Biochemist: An aspartate on one of the target's helices faces two binder arginines and a tyrosine. The target sequence comes from a gammaproteobacterial efflux RND transporter permease subunit: YFQLPLSEYPQVTPPTVQVTASYPGANPQVIADTVASPLEQAINGVEGMMYMQSQMSTDGKMVLTVSFEQHINADIAQIQVQNRVSQAEARLPEDVRRLGIT

The starting minibinder is: QHNHLHVERVPQPGETMKARVGILEEAYEYFKKRGDKDNLRAALMVADQYERHVDEHPDKYPPEDREEVRRRLDELRAKIREVLAQ

Structural biologist: That is target Asp75. Every structure and binding outcome here is computed, not measured. Mutations are always in the binder, the partners they touch are the target's, and each design is built on and compared with the running best.

Biochemist: Loop residue Asn3 grazes Leu99, while Val10 pairs backbones with Thr16 and rests on Thr16 and Gln18. With p.Asn3His and p.Val10Ile, does the binder hold on differently?

Structural biologist: Not really; predicted binding is about the same, so the starting design stays. His3 makes only glancing contacts, and Ile10 repeats valine's.

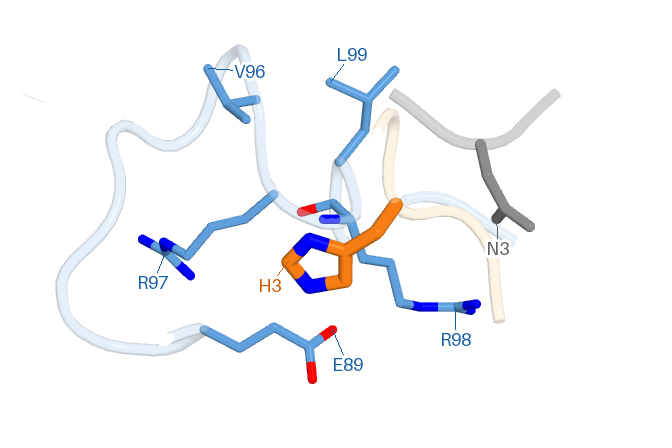
The p.Asn3His site near target Glu89, Val96 and Arg98, with the old side chain gray, the new orange and target residues blue. Only one of the repeated predictions is pictured each time, with dashes for its possible hydrogen bonds; some don't hold up in repeat predictions, and the text doesn't count them.

Biochemist: Strand residue Arg9 salt-bridges Asp75; on the second helix, Asn39 touches Asn83 and Ala43 touches Ile79. What's the verdict on p.Arg9Ile, p.Asn39Ser and p.Ala43Phe?

Structural biologist: Unfavorable: weaker predicted binding. Ser39 hydrogen-bonds Asn83 and Phe43 still meets Ile79, but uncharged Ile9 loses the salt bridge, a plausible cause.

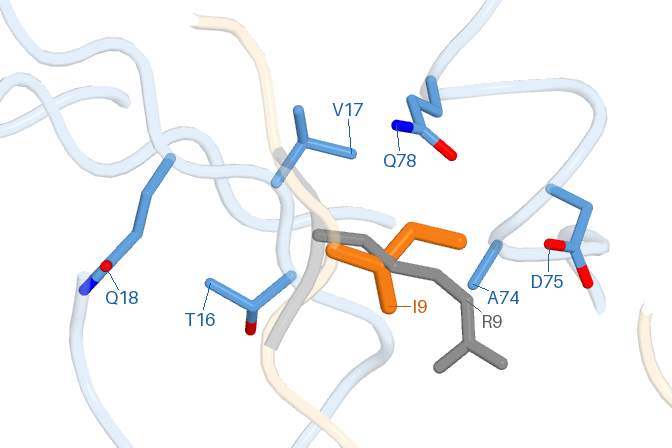
The p.Arg9Ile site with target Ala74, Asp75 and Gln78.

Biochemist: Strand residue Val7 nestles against Val19, Val81, Gln82 and Val85; Ala43 meets Ile79. Judge p.Val7Ile with p.Ala43Gln: does binding drop?

Structural biologist: Yes, sharply in the model. The binder docks differently, and both new residues barely reach the target. Either spot may lack room for more bulk.

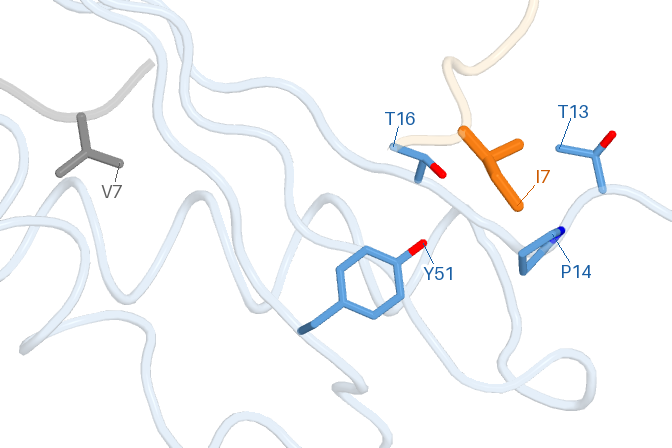
The p.Val7Ile site with target Pro14 and Thr16.

Biochemist: Asn3 grazes Leu99, Asp38 skims Asn83 and Gln87, and helical Ala42 contacts Ile79, Gln82 and Asn83. Could p.Asn3His, p.Asp38Glu and p.Ala42Phe cost some grip?

Structural biologist: No, the predicted grip tightens, and this becomes the running best. His3 and Glu38 touch only lightly. Phe42 keeps alanine's partners and probably covers them more fully, though no variant isolates it.

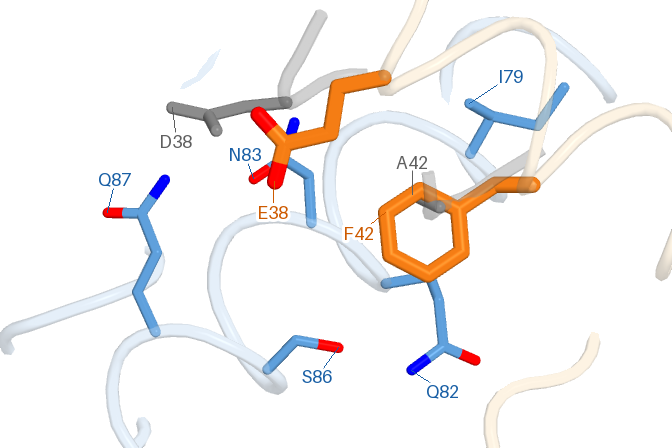
The p.Ala42Phe and p.Asp38Glu sites with target Ile79, Gln82 and Asn83.

Biochemist: Val10 lies on Thr16 and Gln18; loop residue His57 has no steady partner. Is p.Val10Ile with p.His57Glu bad news?

Structural biologist: No, good news: predicted binding improves, and both carry forward. Ile10 keeps the same partners, Glu57 finds none, and binder Arg9 gains Val17. These contacts don't clearly explain the gain.

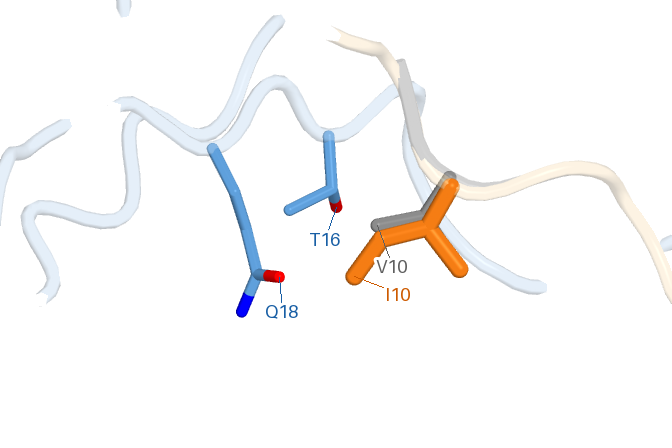
The p.Val10Ile site with target Thr16 and Gln18.

Biochemist: Phe31, on the first helix, covers Ile76, Ile79 and Gln80. Phe42 spans Ile79, Gln82, Asn83 and Ser86, and Tyr50 hydrogen-bonds Asp75. True or false: p.Phe31Tyr, p.Phe42Leu and p.Tyr50Gly weaken binding.

Structural biologist: True, greatly, by prediction. The binder shifts, Tyr31 retains only Ile76, Leu42 slides toward Ile76 and Gln80, and Gly50 loses contact. Removing two rings probably undermines the packing.

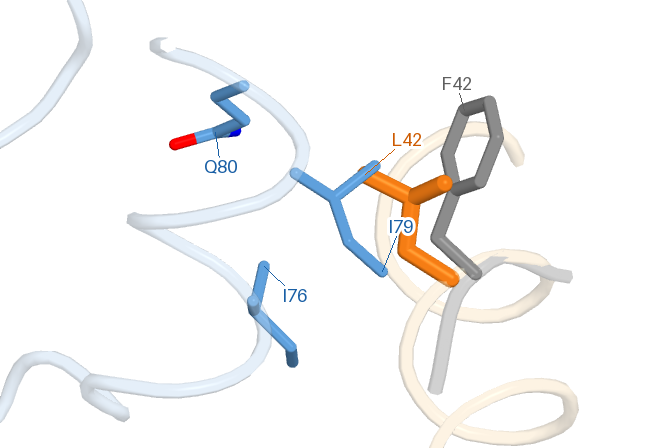
The p.Phe42Leu site with target Ile76, Ile79 and Gln80.

Biochemist: Arg9 bridges to Asp75, Ile10 pairs with Thr16, and helical Val46 rests on Gln78 and Ile79. Swap in p.Arg9His, p.Ile10Asn and p.Val46His: does the hold change?

Structural biologist: Yes, the predicted hold is far weaker, with no reliable placement. Histidine is short and mostly neutral, and the other mutations make greasy contacts polar; any could contribute.

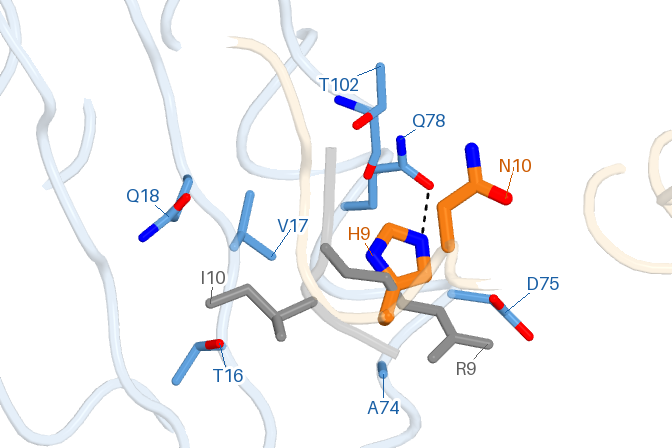
The p.Arg9His and p.Ile10Asn sites with target Thr16, Gln18 and Asp75.

Biochemist: Strand residue Glu8 pairs backbones with Gln18, helical Tyr30 hydrogen-bonds Glu47 and touches Ile76, and Phe42 spans Ile79 to Ser86. Your verdict on p.Glu8Asp, p.Tyr30Ile and p.Phe42Leu?

Structural biologist: Unfavorable: much weaker computed binding, in a shifted position. Asp8 keeps its pairing, but Ile30 loses Glu47 and Leu42 reaches only Ile79. Lost aromatic coverage may matter again.

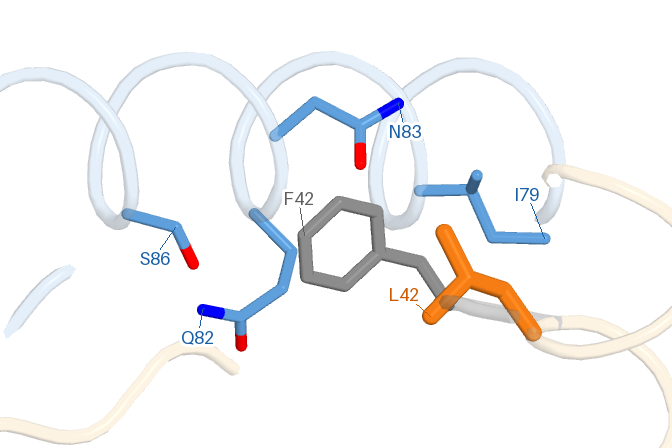
The p.Phe42Leu site with target Ile79, Gln82, Asn83 and Ser86.

Biochemist: Val7 sits among target valines, Tyr30 bonds to Glu47, and helical Glu56 brushes Ile101. Judge p.Val7Pro, p.Tyr30Phe and p.Glu56Gln: does binding fall?

Structural biologist: Yes, steeply in the prediction, and the docking is uncertain. Proline may distort the binder's strand, and phenylalanine lacks the hydroxyl for Glu47.

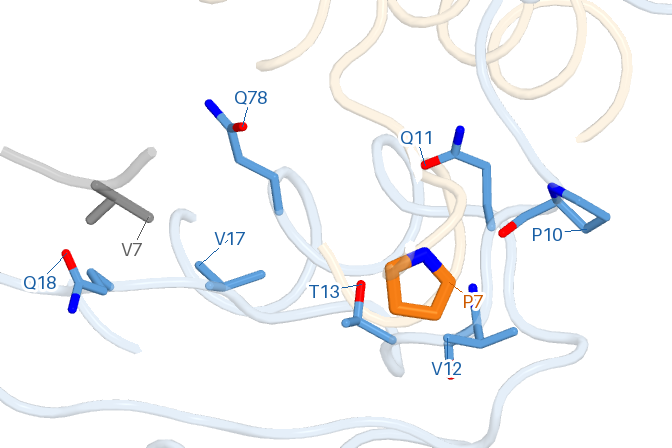
The p.Val7Pro site with target Val17, Gln18 and Gln78.

Biochemist: Loop residue His4 skims Glu89 and Arg98; Arg9 holds Asp75 and lies along Val17, Ala74 and Gln78. Could p.His4Tyr and p.Arg9Leu loosen the grip?

Structural biologist: Yes, the modelled grip loosens greatly. The binder moves, Tyr4 grazes Val96 and Arg97, and Leu9 touches only Gln82. The missing salt bridge may let it slip.

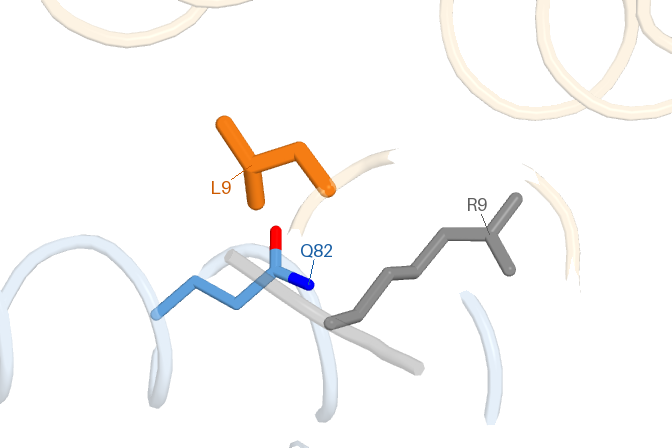
The p.Arg9Leu site with target Gln82.

Biochemist: With Arg9 at Asp75 and Phe31 over Ile76, Ile79 and Gln80, would p.Arg9Glu and p.Phe31Leu be bad news?

Structural biologist: Yes, very bad for predicted binding; no credible complex emerges. Glutamate would likely repel Asp75, and leucine offers the isoleucines less surface.

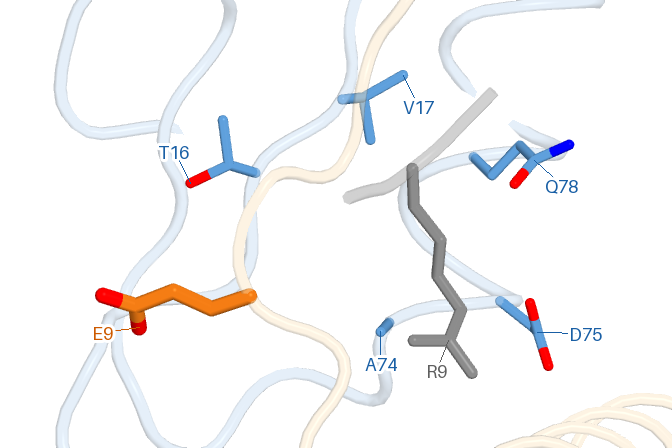
The p.Arg9Glu site with target Ala74, Asp75 and Gln78.

Biochemist: Loop residue Leu5 tucks against Val19, Ala21, Leu39, Val85 and Glu89. Helical Arg20 now just grazes Asp75, and Tyr30 bonds to Glu47. True or false: p.Leu5Glu, p.Arg20His and p.Tyr30Ile weaken binding.

Structural biologist: True, severely in the model, with no trustworthy pose. A charge in Leu5's largely hydrophobic pocket is one likely cause.

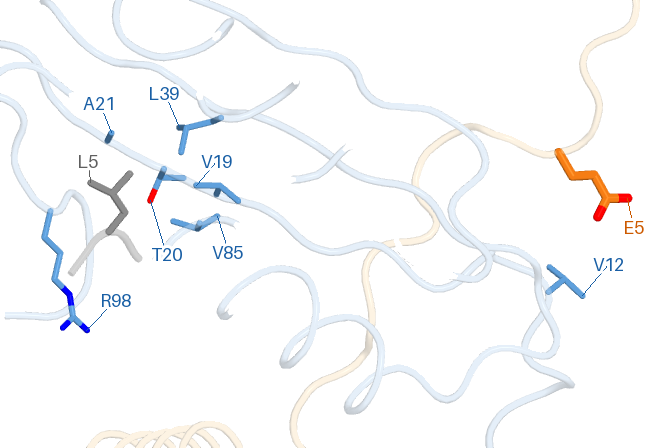
The p.Leu5Glu site with target Val19, Ala21, Leu39 and Val85.

Biochemist: Arg9 and helical Leu24 both engage Asp75, and Gln49 hydrogen-bonds Gln78. Does swapping in p.Arg9Lys, p.Leu24Ile and p.Gln49Asn alter the hold?

Structural biologist: Yes, it is predicted to be far weaker, and placement is uncertain. Even with charge retained, shorter reach or altered branching may spoil the fit.

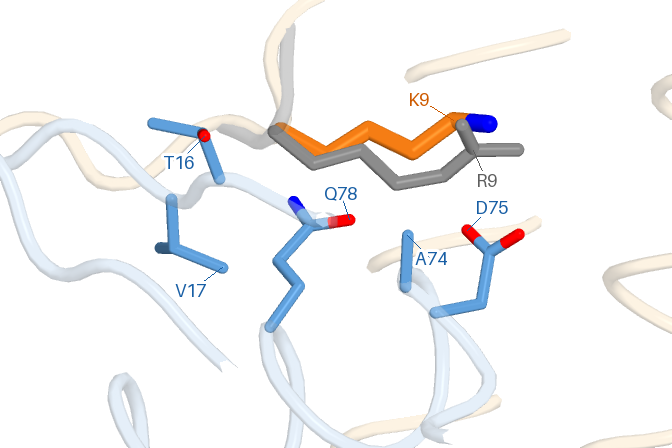
The p.Arg9Lys site with target Asp75 and Gln78.

Biochemist: Helical Glu26 just reaches Asn73, and Glu56 brushes Ile101. What's the verdict on p.Glu26Asp and p.Glu56Tyr?

Structural biologist: Indifferent: no real predicted change, so the running best stays. Asp26 still skims Asn73 and Tyr56 has no steady partner; both seem peripheral.

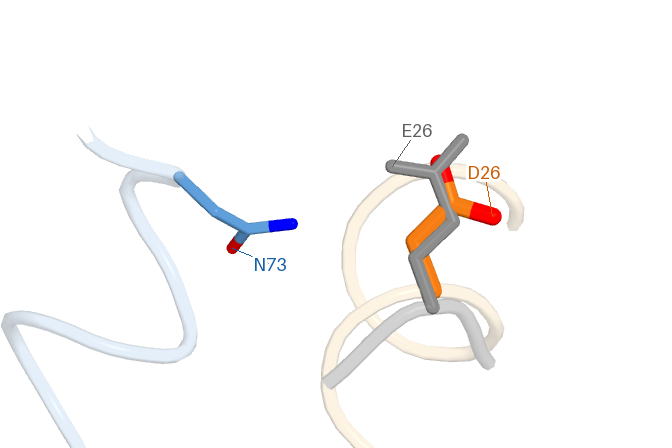
The p.Glu26Asp site with target Asn73.

Biochemist: Leu24 lies against Asp75, Glu26 near Asn73 and Glu38 against Asn83. Judge p.Leu24Trp, p.Glu26Tyr and p.Glu38Met: does binding drop?

Structural biologist: Yes, heavily by prediction, leaving no dependable arrangement. The large rings may crowd the start of the target's helix.

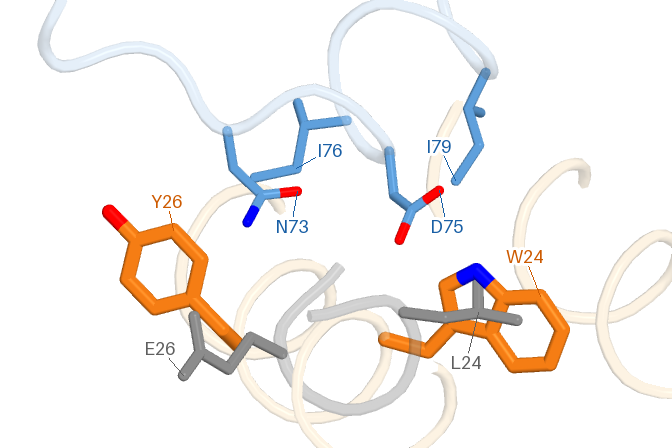
The p.Leu24Trp and p.Glu26Tyr sites with target Asn73, Asp75 and Ile76.

Biochemist: Leu24 abuts Asp75, and Phe31 covers Ile76, Ile79 and Gln80. Could p.Leu24Phe and p.Phe31Ser cost grip?

Structural biologist: Yes, the computed grip is far looser and the pose unresolved. Serine likely leaves the isoleucines uncovered, while Phe24 may fit poorly.

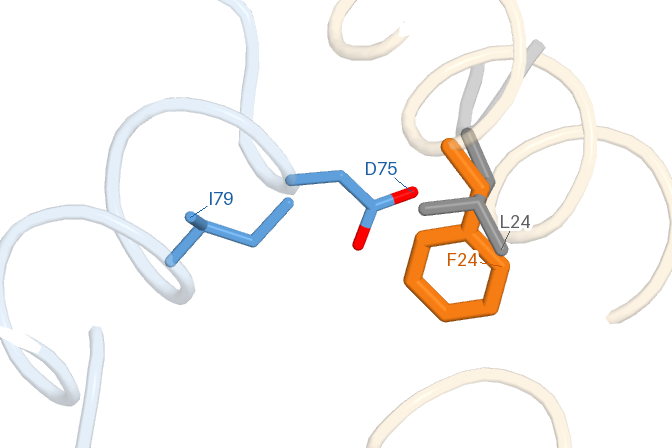
The p.Leu24Phe site with target Asp75 and Ile79.

Biochemist: Arg9 pairs with Asp75, loop residue Gln12 hydrogen-bonds Thr13, and Tyr30 bonds to Glu47. Are p.Arg9Leu, p.Gln12Tyr and p.Tyr30Val bad news?

Structural biologist: Yes, predicted binding is much worse, with no convincing docking. Three polar links are at risk together, so blame can't be divided.

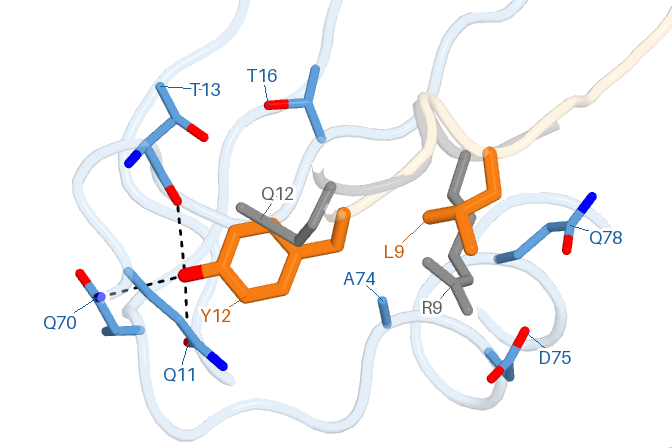
The p.Arg9Leu and p.Gln12Tyr sites with target Thr13 and Asp75.

Biochemist: Val7 contacts Val19, Val81 and Val85, loop residue Pro13 grazes Gln11 and Thr13, and Phe31 covers the isoleucines. True or false: p.Val7Met, p.Pro13Leu and p.Phe31His weaken binding.

Structural biologist: True, drastically in the model, which cannot place the binder reliably. Methionine may overfill valine's niche, and histidine may be too polar for the isoleucines.

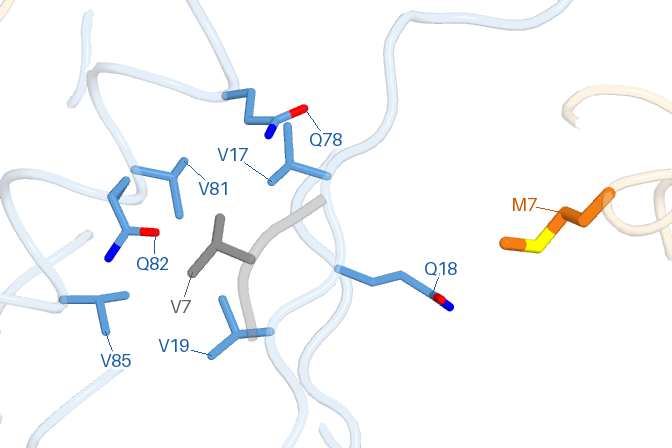
The p.Val7Met site with target Val19, Val81 and Val85.

Biochemist: Tyr30 contacts Glu47 and Ile76; Glu56 brushes Ile101. With p.Tyr30Arg and p.Glu56Asp, does the binder hold differently?

Structural biologist: Yes, the predicted hold weakens. Arg30 bonds to His71 instead, and Asp56 has no steady contact. The binder shifts and its Leu5 loses Val19, so the new bonds apparently don't compensate.

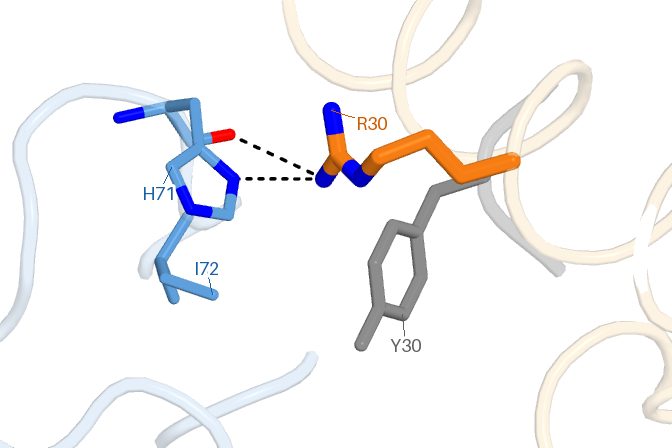
The p.Tyr30Arg site with target His71 and Ile72.

Biochemist: Which design is best overall?

Structural biologist: The one carrying p.Asn3His, p.Val10Ile, p.Asp38Glu, p.Ala42Phe and p.His57Glu, predicted to bind far better than the start: QHHHLHVERIPQPGETMKARVGILEEAYEYFKKRGDKENLRFALMVADQYERHVDEEPDKYPPEDREEVRRRLDELRAKIREVLAQ

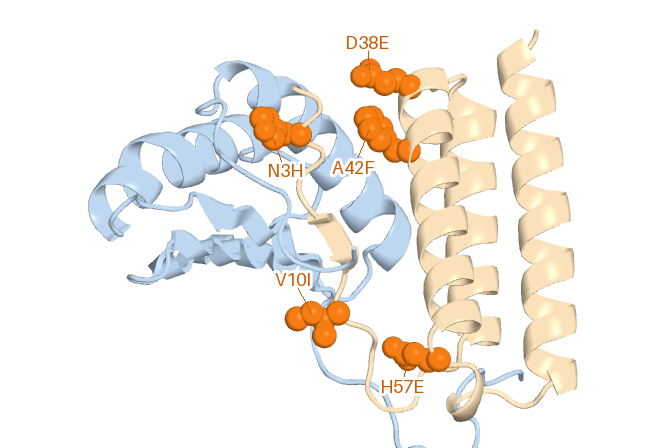
The final complex, target pale blue and binder pale orange, with changed side chains as orange spheres.

Biochemist: So what does this target want?

Structural biologist: The predictions favor a binder strand paired with target Thr16, Gln18 and Thr20, placing Leu5 and compact Val7 in the hydrophobic patch and Arg9 at Asp75. On the binder's helices, they favor Phe31 and Phe42 over target Ile79, Leu24 beside Asp75, and hydrogen bonds from Tyr30 to Glu47, Gln49 to Gln78 and Tyr50 to Asp75.

Mutations came in groups, so individual roles remain inferences. Still, the predictions argue against replacing binder Arg9 or Val7, putting charge at position 5, enlarging position 24, or giving up those aromatic side chains.